User: What chemical problem does this site on the Hyphomicrobiales antibiotic biosynthesis monooxygenase pose for a nanobody?

Target: MTQTPTKITAILTAHLGKAAELRTLLVGMAPLCRAEPGNLRWDVWRDRTHGERYVLDELYKDAAAVEAHRMTSHYQSYLAKIPELAERTAWILEAVEVV

Starting nanobody: EVQLQASGGGLVQAGGSLRLSCAASGRDLDLLLMAWFRQAPGKEREFVTAIILEFDLTSYTDSVKGRFTISRDNAKNTVYLEMNSLKPEDTAVYYCATEPLGRRRRRLGRLPFDYWGQGTQVTVSS

The two are predicted to dock like this:
């Protein structure tokens, strides 16, 4: 039997002058998200040539874990704060070819 | 190096209240967040609550939401856990934990937090 994890990729582009604050928020979120029972990965990456752009690499054991993540206090607070700091786009993804 | 001291535990009847404290000390006390975990006998350590210090952004596990409140004292690098409407299920050793903001002792982490305090026992009787 094969489990089909659910991936989320998010791109956050900081507003002018907000990149450091955005970075601190994202790094602070990582331990909270990693403590969620269904979270398998929550990593923060930064564009090497556009320092204002961050990419979140999230992986959850299933779709129910994604829904649980979205109901957490920290996710709701983070999502409410992001518009002040950045433009955010996120995609929920399924595997095509992963190891 | 960061050292954490948790205190304020004790015995209380169901419906009662307690306030836990976690004080941080050491060098370079620029902390990213502080958190509380708990561990009941025979169970794994579980997340209770945390605060991202720059934003006062809080998180609570569902079983304590509305009953527990995390807060901080800016002047002393101390966080508090106000526990109200306590239930026997809240009985556990409570641990505080933290992550520094800047350079950290390191590793690509499977561990959620770098620094942990000694626990403080909370016992809620019926």
């Amino acid at each position: 039997m094969t489990q089909t994890p659910t991936k989320i990729t998010a791109i956050l582009t900081a507003h002018l002058g907000k990149a450091a604050e955005l970075r601190t928020l994202l790094v602070g979120m990582a331990p909270l998200c990693r403590a969620e029972p269904g979270n398998l990965r929550w990593d923060v990456w930064r564009d090497r040539t556009h320092g204002e752009r961050y990419v979140l690499d999230e992986l959850y054991k299933d779709a129910a874990a994604v829904e649980a993540h979205r109901m957490t206090s920290h996710y709701q607070s983070y999502l409410a704060k992001i518009p002040e700091l950045a433009e955010r786009t996120a995609w929920i993804l399924e595997a095509v070819e992963v190891v | 190096e960061v050292q954490l001291q948790a205190s304020g535990g004790g015995l209380v009847q169901a419906g009662g209240s307690l306030r836990l404290s976690c004080a941080a000390s050491g060098r370079d006390l620029d902390l990213l967040l502080m958190a509380w975990f708990r561990q009941a006998p025979g169970k794994e350590r579980e997340f209770v609550t945390a605060i991202i210090l720059e934003f006062d952004l809080t998180s609570y596990t569902d079983s304590v939401k509305g009953r527990f409140t995390i807060s901080r004292d800016n002047a002393k690098n101390t966080v508090y856990l106000e526990m109200n409407s306590l239930k026997p299920e809240d009985t556990a050793v409570y641990y505080c934990a933290t992550e520094p903001l800047g350079r950290r002792r390191r590793r690509l982490g499977r561990l959620p937090f770098d620094y942990w305090g000694q626990g403080t026992q909370v016992t809620v009787s019926s």

Model: The site is largely helical, with nonpolar side chains bordered by charged ones, many of them arginines. A binder must cover the greasy part without stranding charges away from water. All structures and effects here are computed, not measured. Numbering runs sequentially along each chain, and mutations are always in the nanobody.

User: Taking the starting design as the template, is Leu32Ile predicted to hold the target more firmly?

Model: No, about as firmly, so the template stays. In CDR1, leucine rests against the target's Val27 and Gly28. Isoleucine keeps only Val27, suggesting that the Gly28 contact is dispensable.

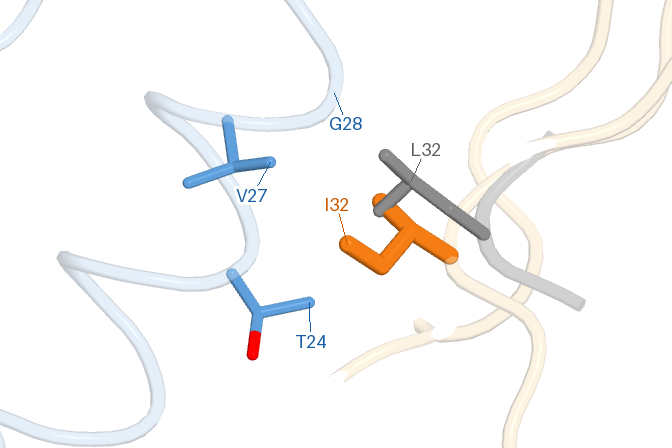
Leu32Ile beside target Thr24, Val27 and Gly28, with the old side chain gray, the new one orange and target residues blue. Dashes in these pictures mark polar contacts in a single prediction; the discussion ignores those that don't recur across predictions.

User: Does Leu33Lys increase predicted binding, decrease it or leave it unchanged?

Model: It decreases it sharply. This CDR1 leucine lies against the target's Pro31 and Leu32, and with lysine no reliable complex emerges. A charge probably suits that nonpolar patch poorly.

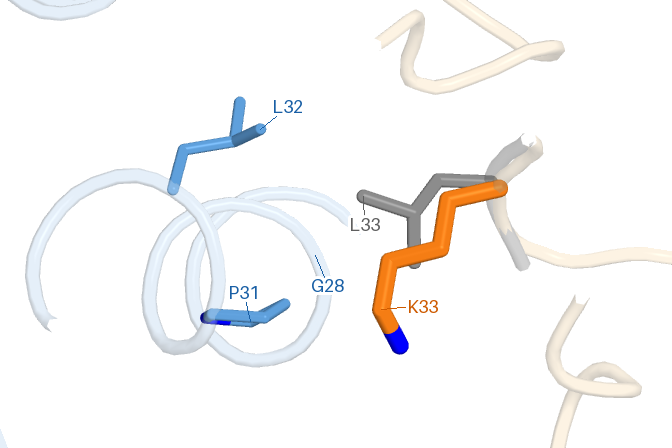
Leu33Lys near target Gly28, Pro31 and Leu32.

User: Is Phe55Tyr+Leu101Asp modelled as worse than the template?

Model: Yes, worse. In CDR2, Phe55 contacts the target's Glu21, Thr24, Leu25 and Lys81. Tyrosine keeps the last three and hydrogen-bonds to the Glu21 backbone. In CDR3, Asp101 trades a glancing touch on target Thr24 for a salt bridge with target Arg23. These polar bonds may not repay the cost of shedding water, though neither mutation can be blamed individually.

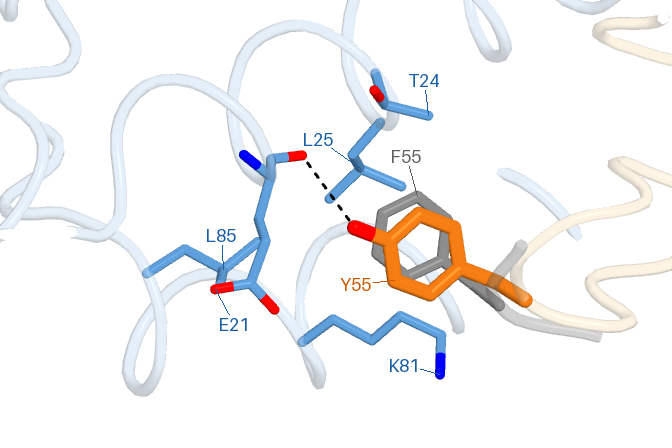
Phe55Tyr among target Glu21, Thr24, Leu25, Lys81 and Leu85.

User: Leu32Tyr: predicted gain, loss or wash?

Model: A large loss. Tyrosine meets the target's Val27 and Gly28 just as leucine does, while binder Glu54 loses target Thr24. That hardly explains the drop, but the ring may be too bulky so close to the helix.

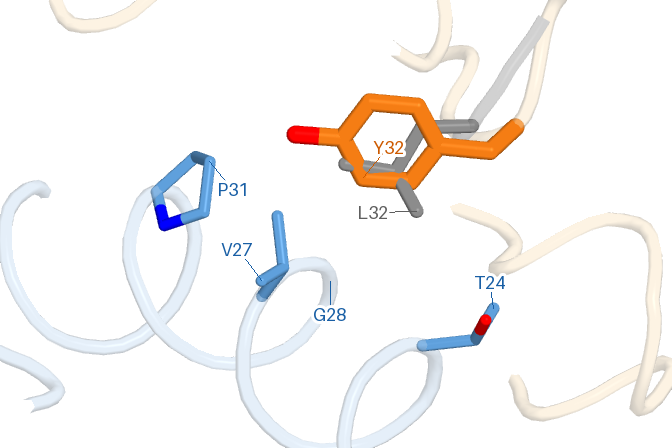
Leu32Tyr near target Thr24, Val27, Gly28 and Pro31.

User: Is binding expected to be tighter or looser after Leu57Ile?

Model: Tighter, and this becomes the template. In CDR2, leucine reaches the target's Met29, His74, Ser77 and Tyr78, whereas isoleucine lies mainly against His74 and Ser77. The contacts don't account for the gain. Branching nearer the backbone might steady this stretch.

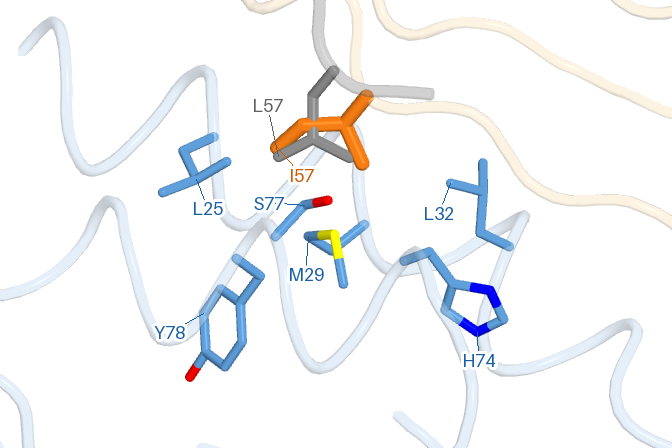
Leu57Ile near target Met29, His74, Ser77 and Tyr78.

User: Is Phe55Ile favourable in the prediction?

Model: No, strongly unfavourable. Isoleucine keeps the target's Glu21 and Leu25 but loses Thr24 and Lys81, and the nanobody shifts position. Being nonpolar is apparently not enough here, and the broad, flat ring seems to matter.

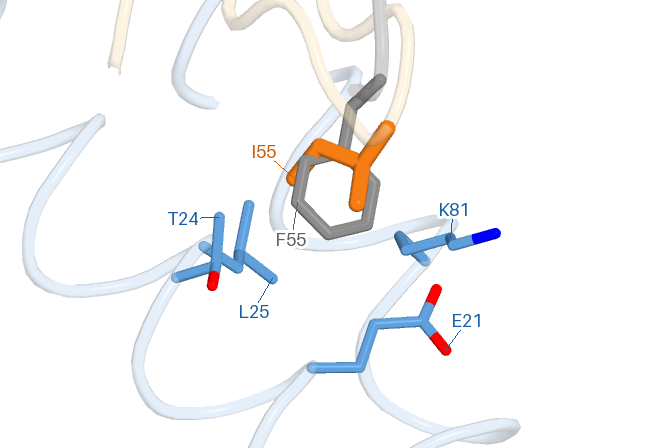
Phe55Ile among target Glu21, Thr24, Leu25 and Lys81.

User: Should Phe55Lys+Arg105Asp give a firmer hold?

Model: No, the predicted hold is far weaker, with no trustworthy arrangement. Aspartate removes a CDR3 positive charge near the target's Arg34, which looks helpful on paper, but lysine replaces the ring resting on target Leu25. Given Phe55Ile, I suspect the lost ring, though the effects aren't separated.

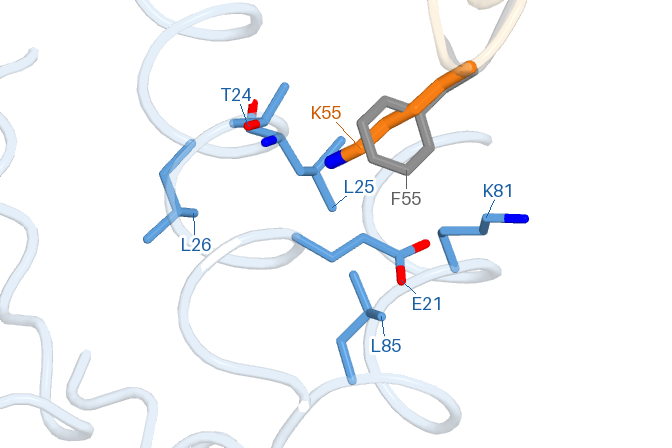
Phe55Lys, overlaid on the template's pose, near target Glu21, Thr24, Leu25 and Lys81.

User: How would you classify the computed effect of Leu108Lys on binding?

Model: Increased, and the template takes it on. Neither side chain at this CDR3 position touches the target consistently. However, binder Arg110 now lies against target Arg34 and hydrogen-bonds to its backbone, and binder Leu33 gains target Gly28. A water-friendly lysine may let the loop settle differently.

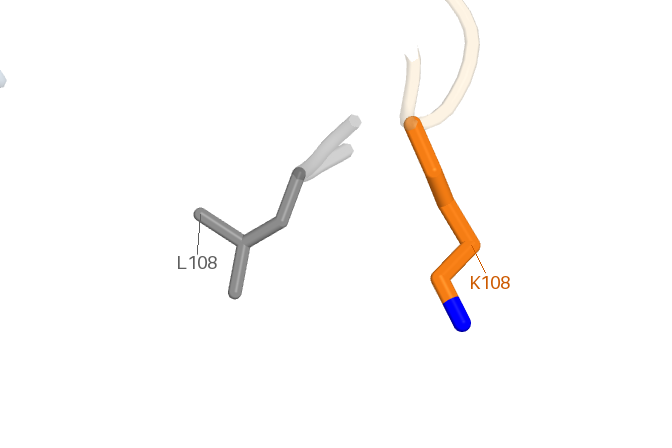
Leu108Lys, with the old binder overlaid on the new pose and no target residue close enough to draw.

User: Is Asp30Gly+Leu32Val a worse binder in the prediction?

Model: Yes. Position 30 in CDR1 has no lasting target contact either way. In this template, binder Leu32 touches the target's Thr24, Val27 and Gly28, and valine retains only Val27. Binder Leu111 also loses target Pro31. Reduced packing or a floppier loop with glycine could be responsible.

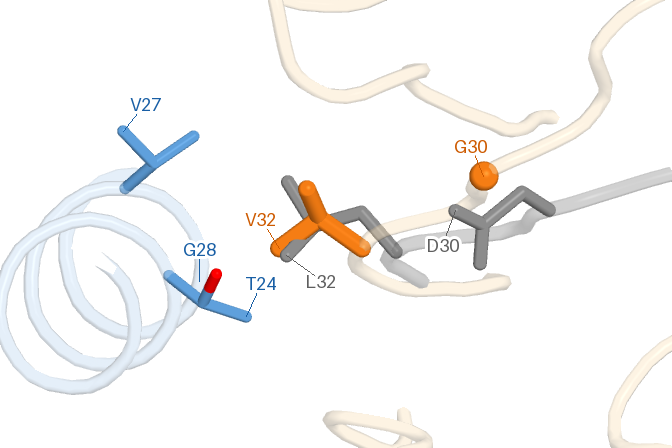
Asp30Gly+Leu32Val near target Thr24, Val27 and Gly28.

User: And Leu32Val+Arg106Val: gain, loss or wash?

Model: A predicted gain, so both enter the template. Val32 again keeps only target Val27, and position 106 in CDR3 stays off the target, while binder Leu101 moves from target Thr24 to Arg23. Shedding a positive charge may help near the target's arginines, although binder Arg107 now approaches target Arg34. Since Leu32Val appears in both a loss and a gain, its partner mutation seems to matter.

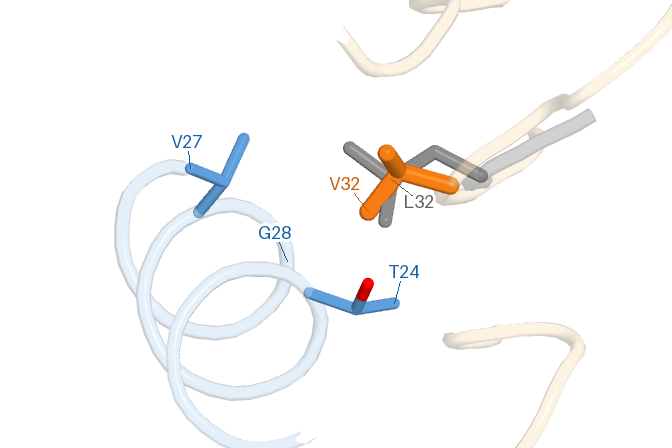
Leu32Val near target Thr24, Val27 and Gly28.

User: Tighter or looser with Arg104Tyr?

Model: Neither, by the prediction, so the arginine stays. In CDR3 it sits near the target's like-charged Arg46, whereas tyrosine merely grazes target Arg23. Any repulsion is probably mild.

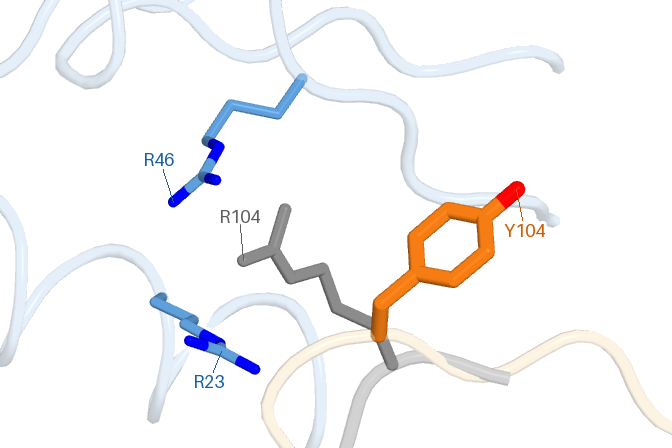
Arg104Tyr near target Arg23 and Arg46.

User: Would Phe55Asn+Arg103Gly be a favourable change?

Model: No, it is predicted to be far worse, and no credible complex forms. Small, polar asparagine is unlikely to match the ring's reach from target Leu25 to Lys81. Arg103 in CDR3 only brushes target Arg23, but glycine could loosen that loop, so both may contribute.

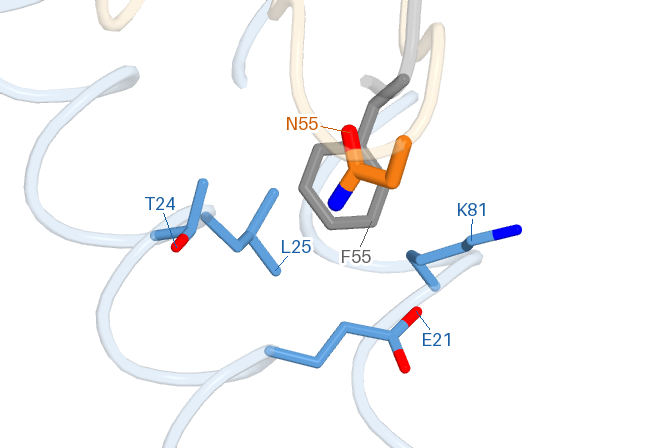
Phe55Asn among target Glu21, Thr24, Leu25 and Lys81.

User: Does Leu33Glu leave the target more firmly bound?

Model: No, far less firmly in the prediction. Leucine covers target Pro31, and glutamate yields no dependable binding mode. Both charges fare badly here, which points to a need for nonpolar contact.

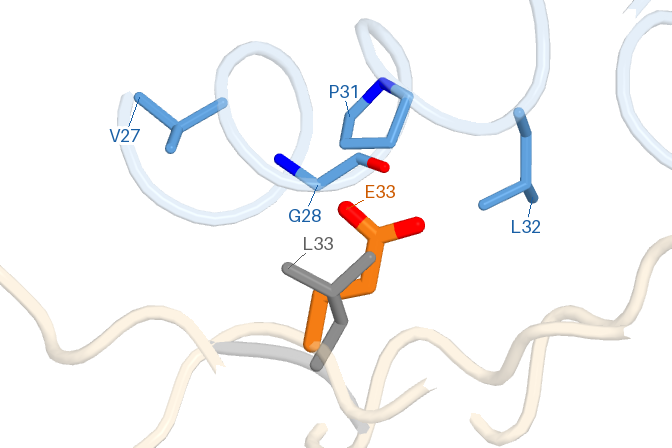
Leu33Glu, overlaid on the template's pose, near target Val27, Gly28, Pro31 and Leu32.

User: Is predicted binding increased, decreased or unchanged by Glu54Ser?

Model: Essentially unchanged, and it is not kept. Both side chains only skim target Thr24 from CDR2. Binder Phe55 picks up target Leu85 without evident benefit. Position 54 appears peripheral.

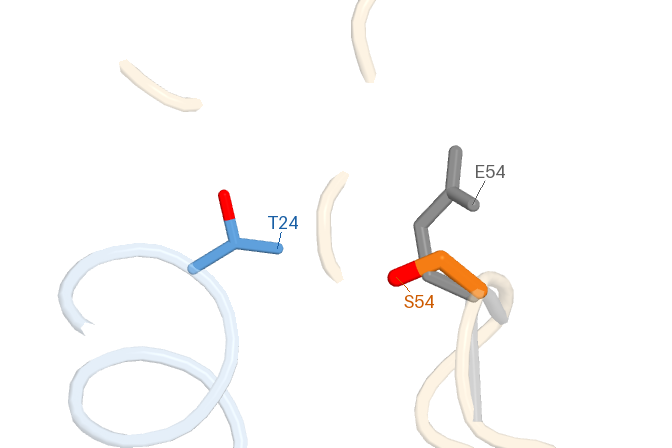
Glu54Ser beside target Thr24.

User: Is Arg104Tyr+Arg110Leu expected to bind worse than the template?

Model: Yes, worse. Tyr104 leaves the vicinity of target Arg46 and makes no stable contact. In CDR3, Arg110 hydrogen-bonds to the backbones of target Arg34, Asn39 and Leu40, and to the Asn39 side chain. Leucine loses all of this, and binder Leu111 slips off target Pro31. Because Arg104Tyr alone is neutral, Arg110Leu is the likely cause.

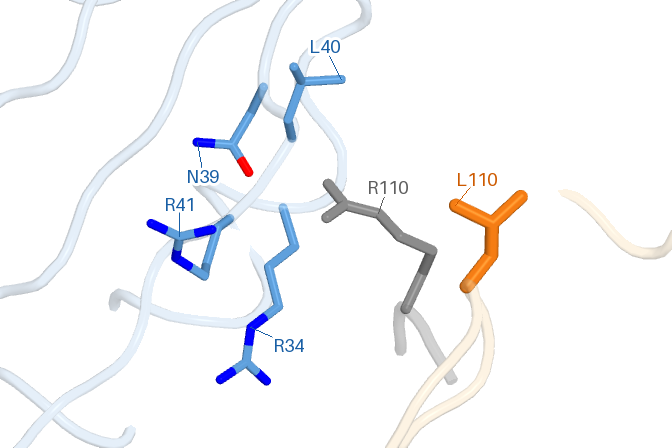
Arg110Leu near target Arg34, Asn39, Leu40 and Arg41.

User: What is the forecast for Ile52Ser+Leu101Asn: gain, loss or wash?

Model: A large loss, with no convincing complex. Ile52 in CDR2 covers the target's Gly28, Met29 and Leu32, and Leu101 leans on target Arg23. Smaller polar residues plausibly give up that packing, but their individual shares are unknown.

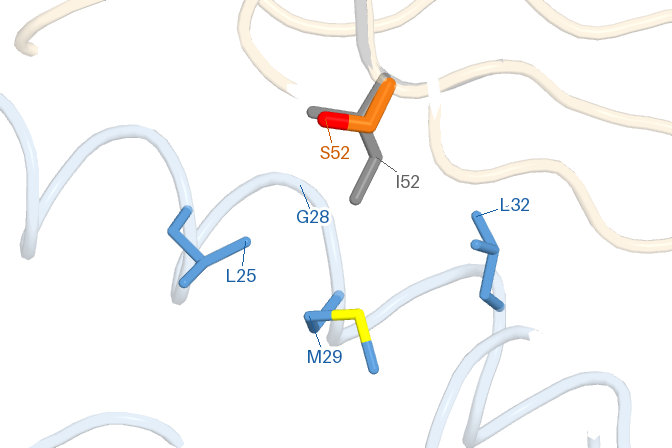
Ile52Ser, overlaid on the template's pose, near target Leu25, Gly28, Met29 and Leu32.

User: Which candidate comes out best overall?

Model: The one carrying Leu32Val+Leu57Ile+Arg106Val+Leu108Lys, which is predicted to bind far better than the start, with a confidently modelled interface.

Final nanobody: EVQLQASGGGLVQAGGSLRLSCAASGRDLDLVLMAWFRQAPGKEREFVTAIILEFDITSYTDSVKGRFTISRDNAKNTVYLEMNSLKPEDTAVYYCATEPLGRRRVRKGRLPFDYWGQGTQVTVSS

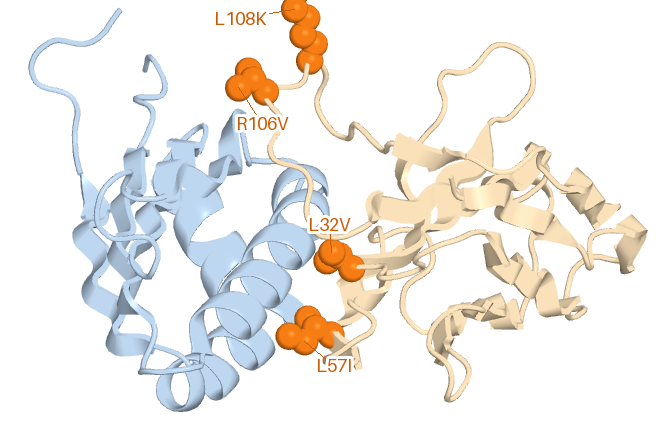
The final complex, with the target pale blue, the nanobody pale orange and side chains differing from the start as orange spheres.

User: So what does this target want from a binder?

Model: The predictions favor a nonpolar core: phenylalanine at binder position 55 over target Leu25 and Lys81, leucine at 33 on target Pro31, and probably isoleucine at 52 over target Gly28, Met29 and Leu32. They prefer isoleucine to leucine at 57, beside target His74, and accept a modest aliphatic side chain at 32, against target Val27.

At the edge, they favor arginine at binder position 110, bonding to the target backbone at Arg34, Asn39 and Leu40, and lysine at 108, apparently through an indirect effect. Binder positions 54 and 104 tolerate the substitutions tried.

They argue against a charge at binder position 33, a bulky ring at 32 and losing the ring at 55. Nor do they support stripping out arginines indiscriminately, since Arg110 appears valuable even beside a positively charged target residue.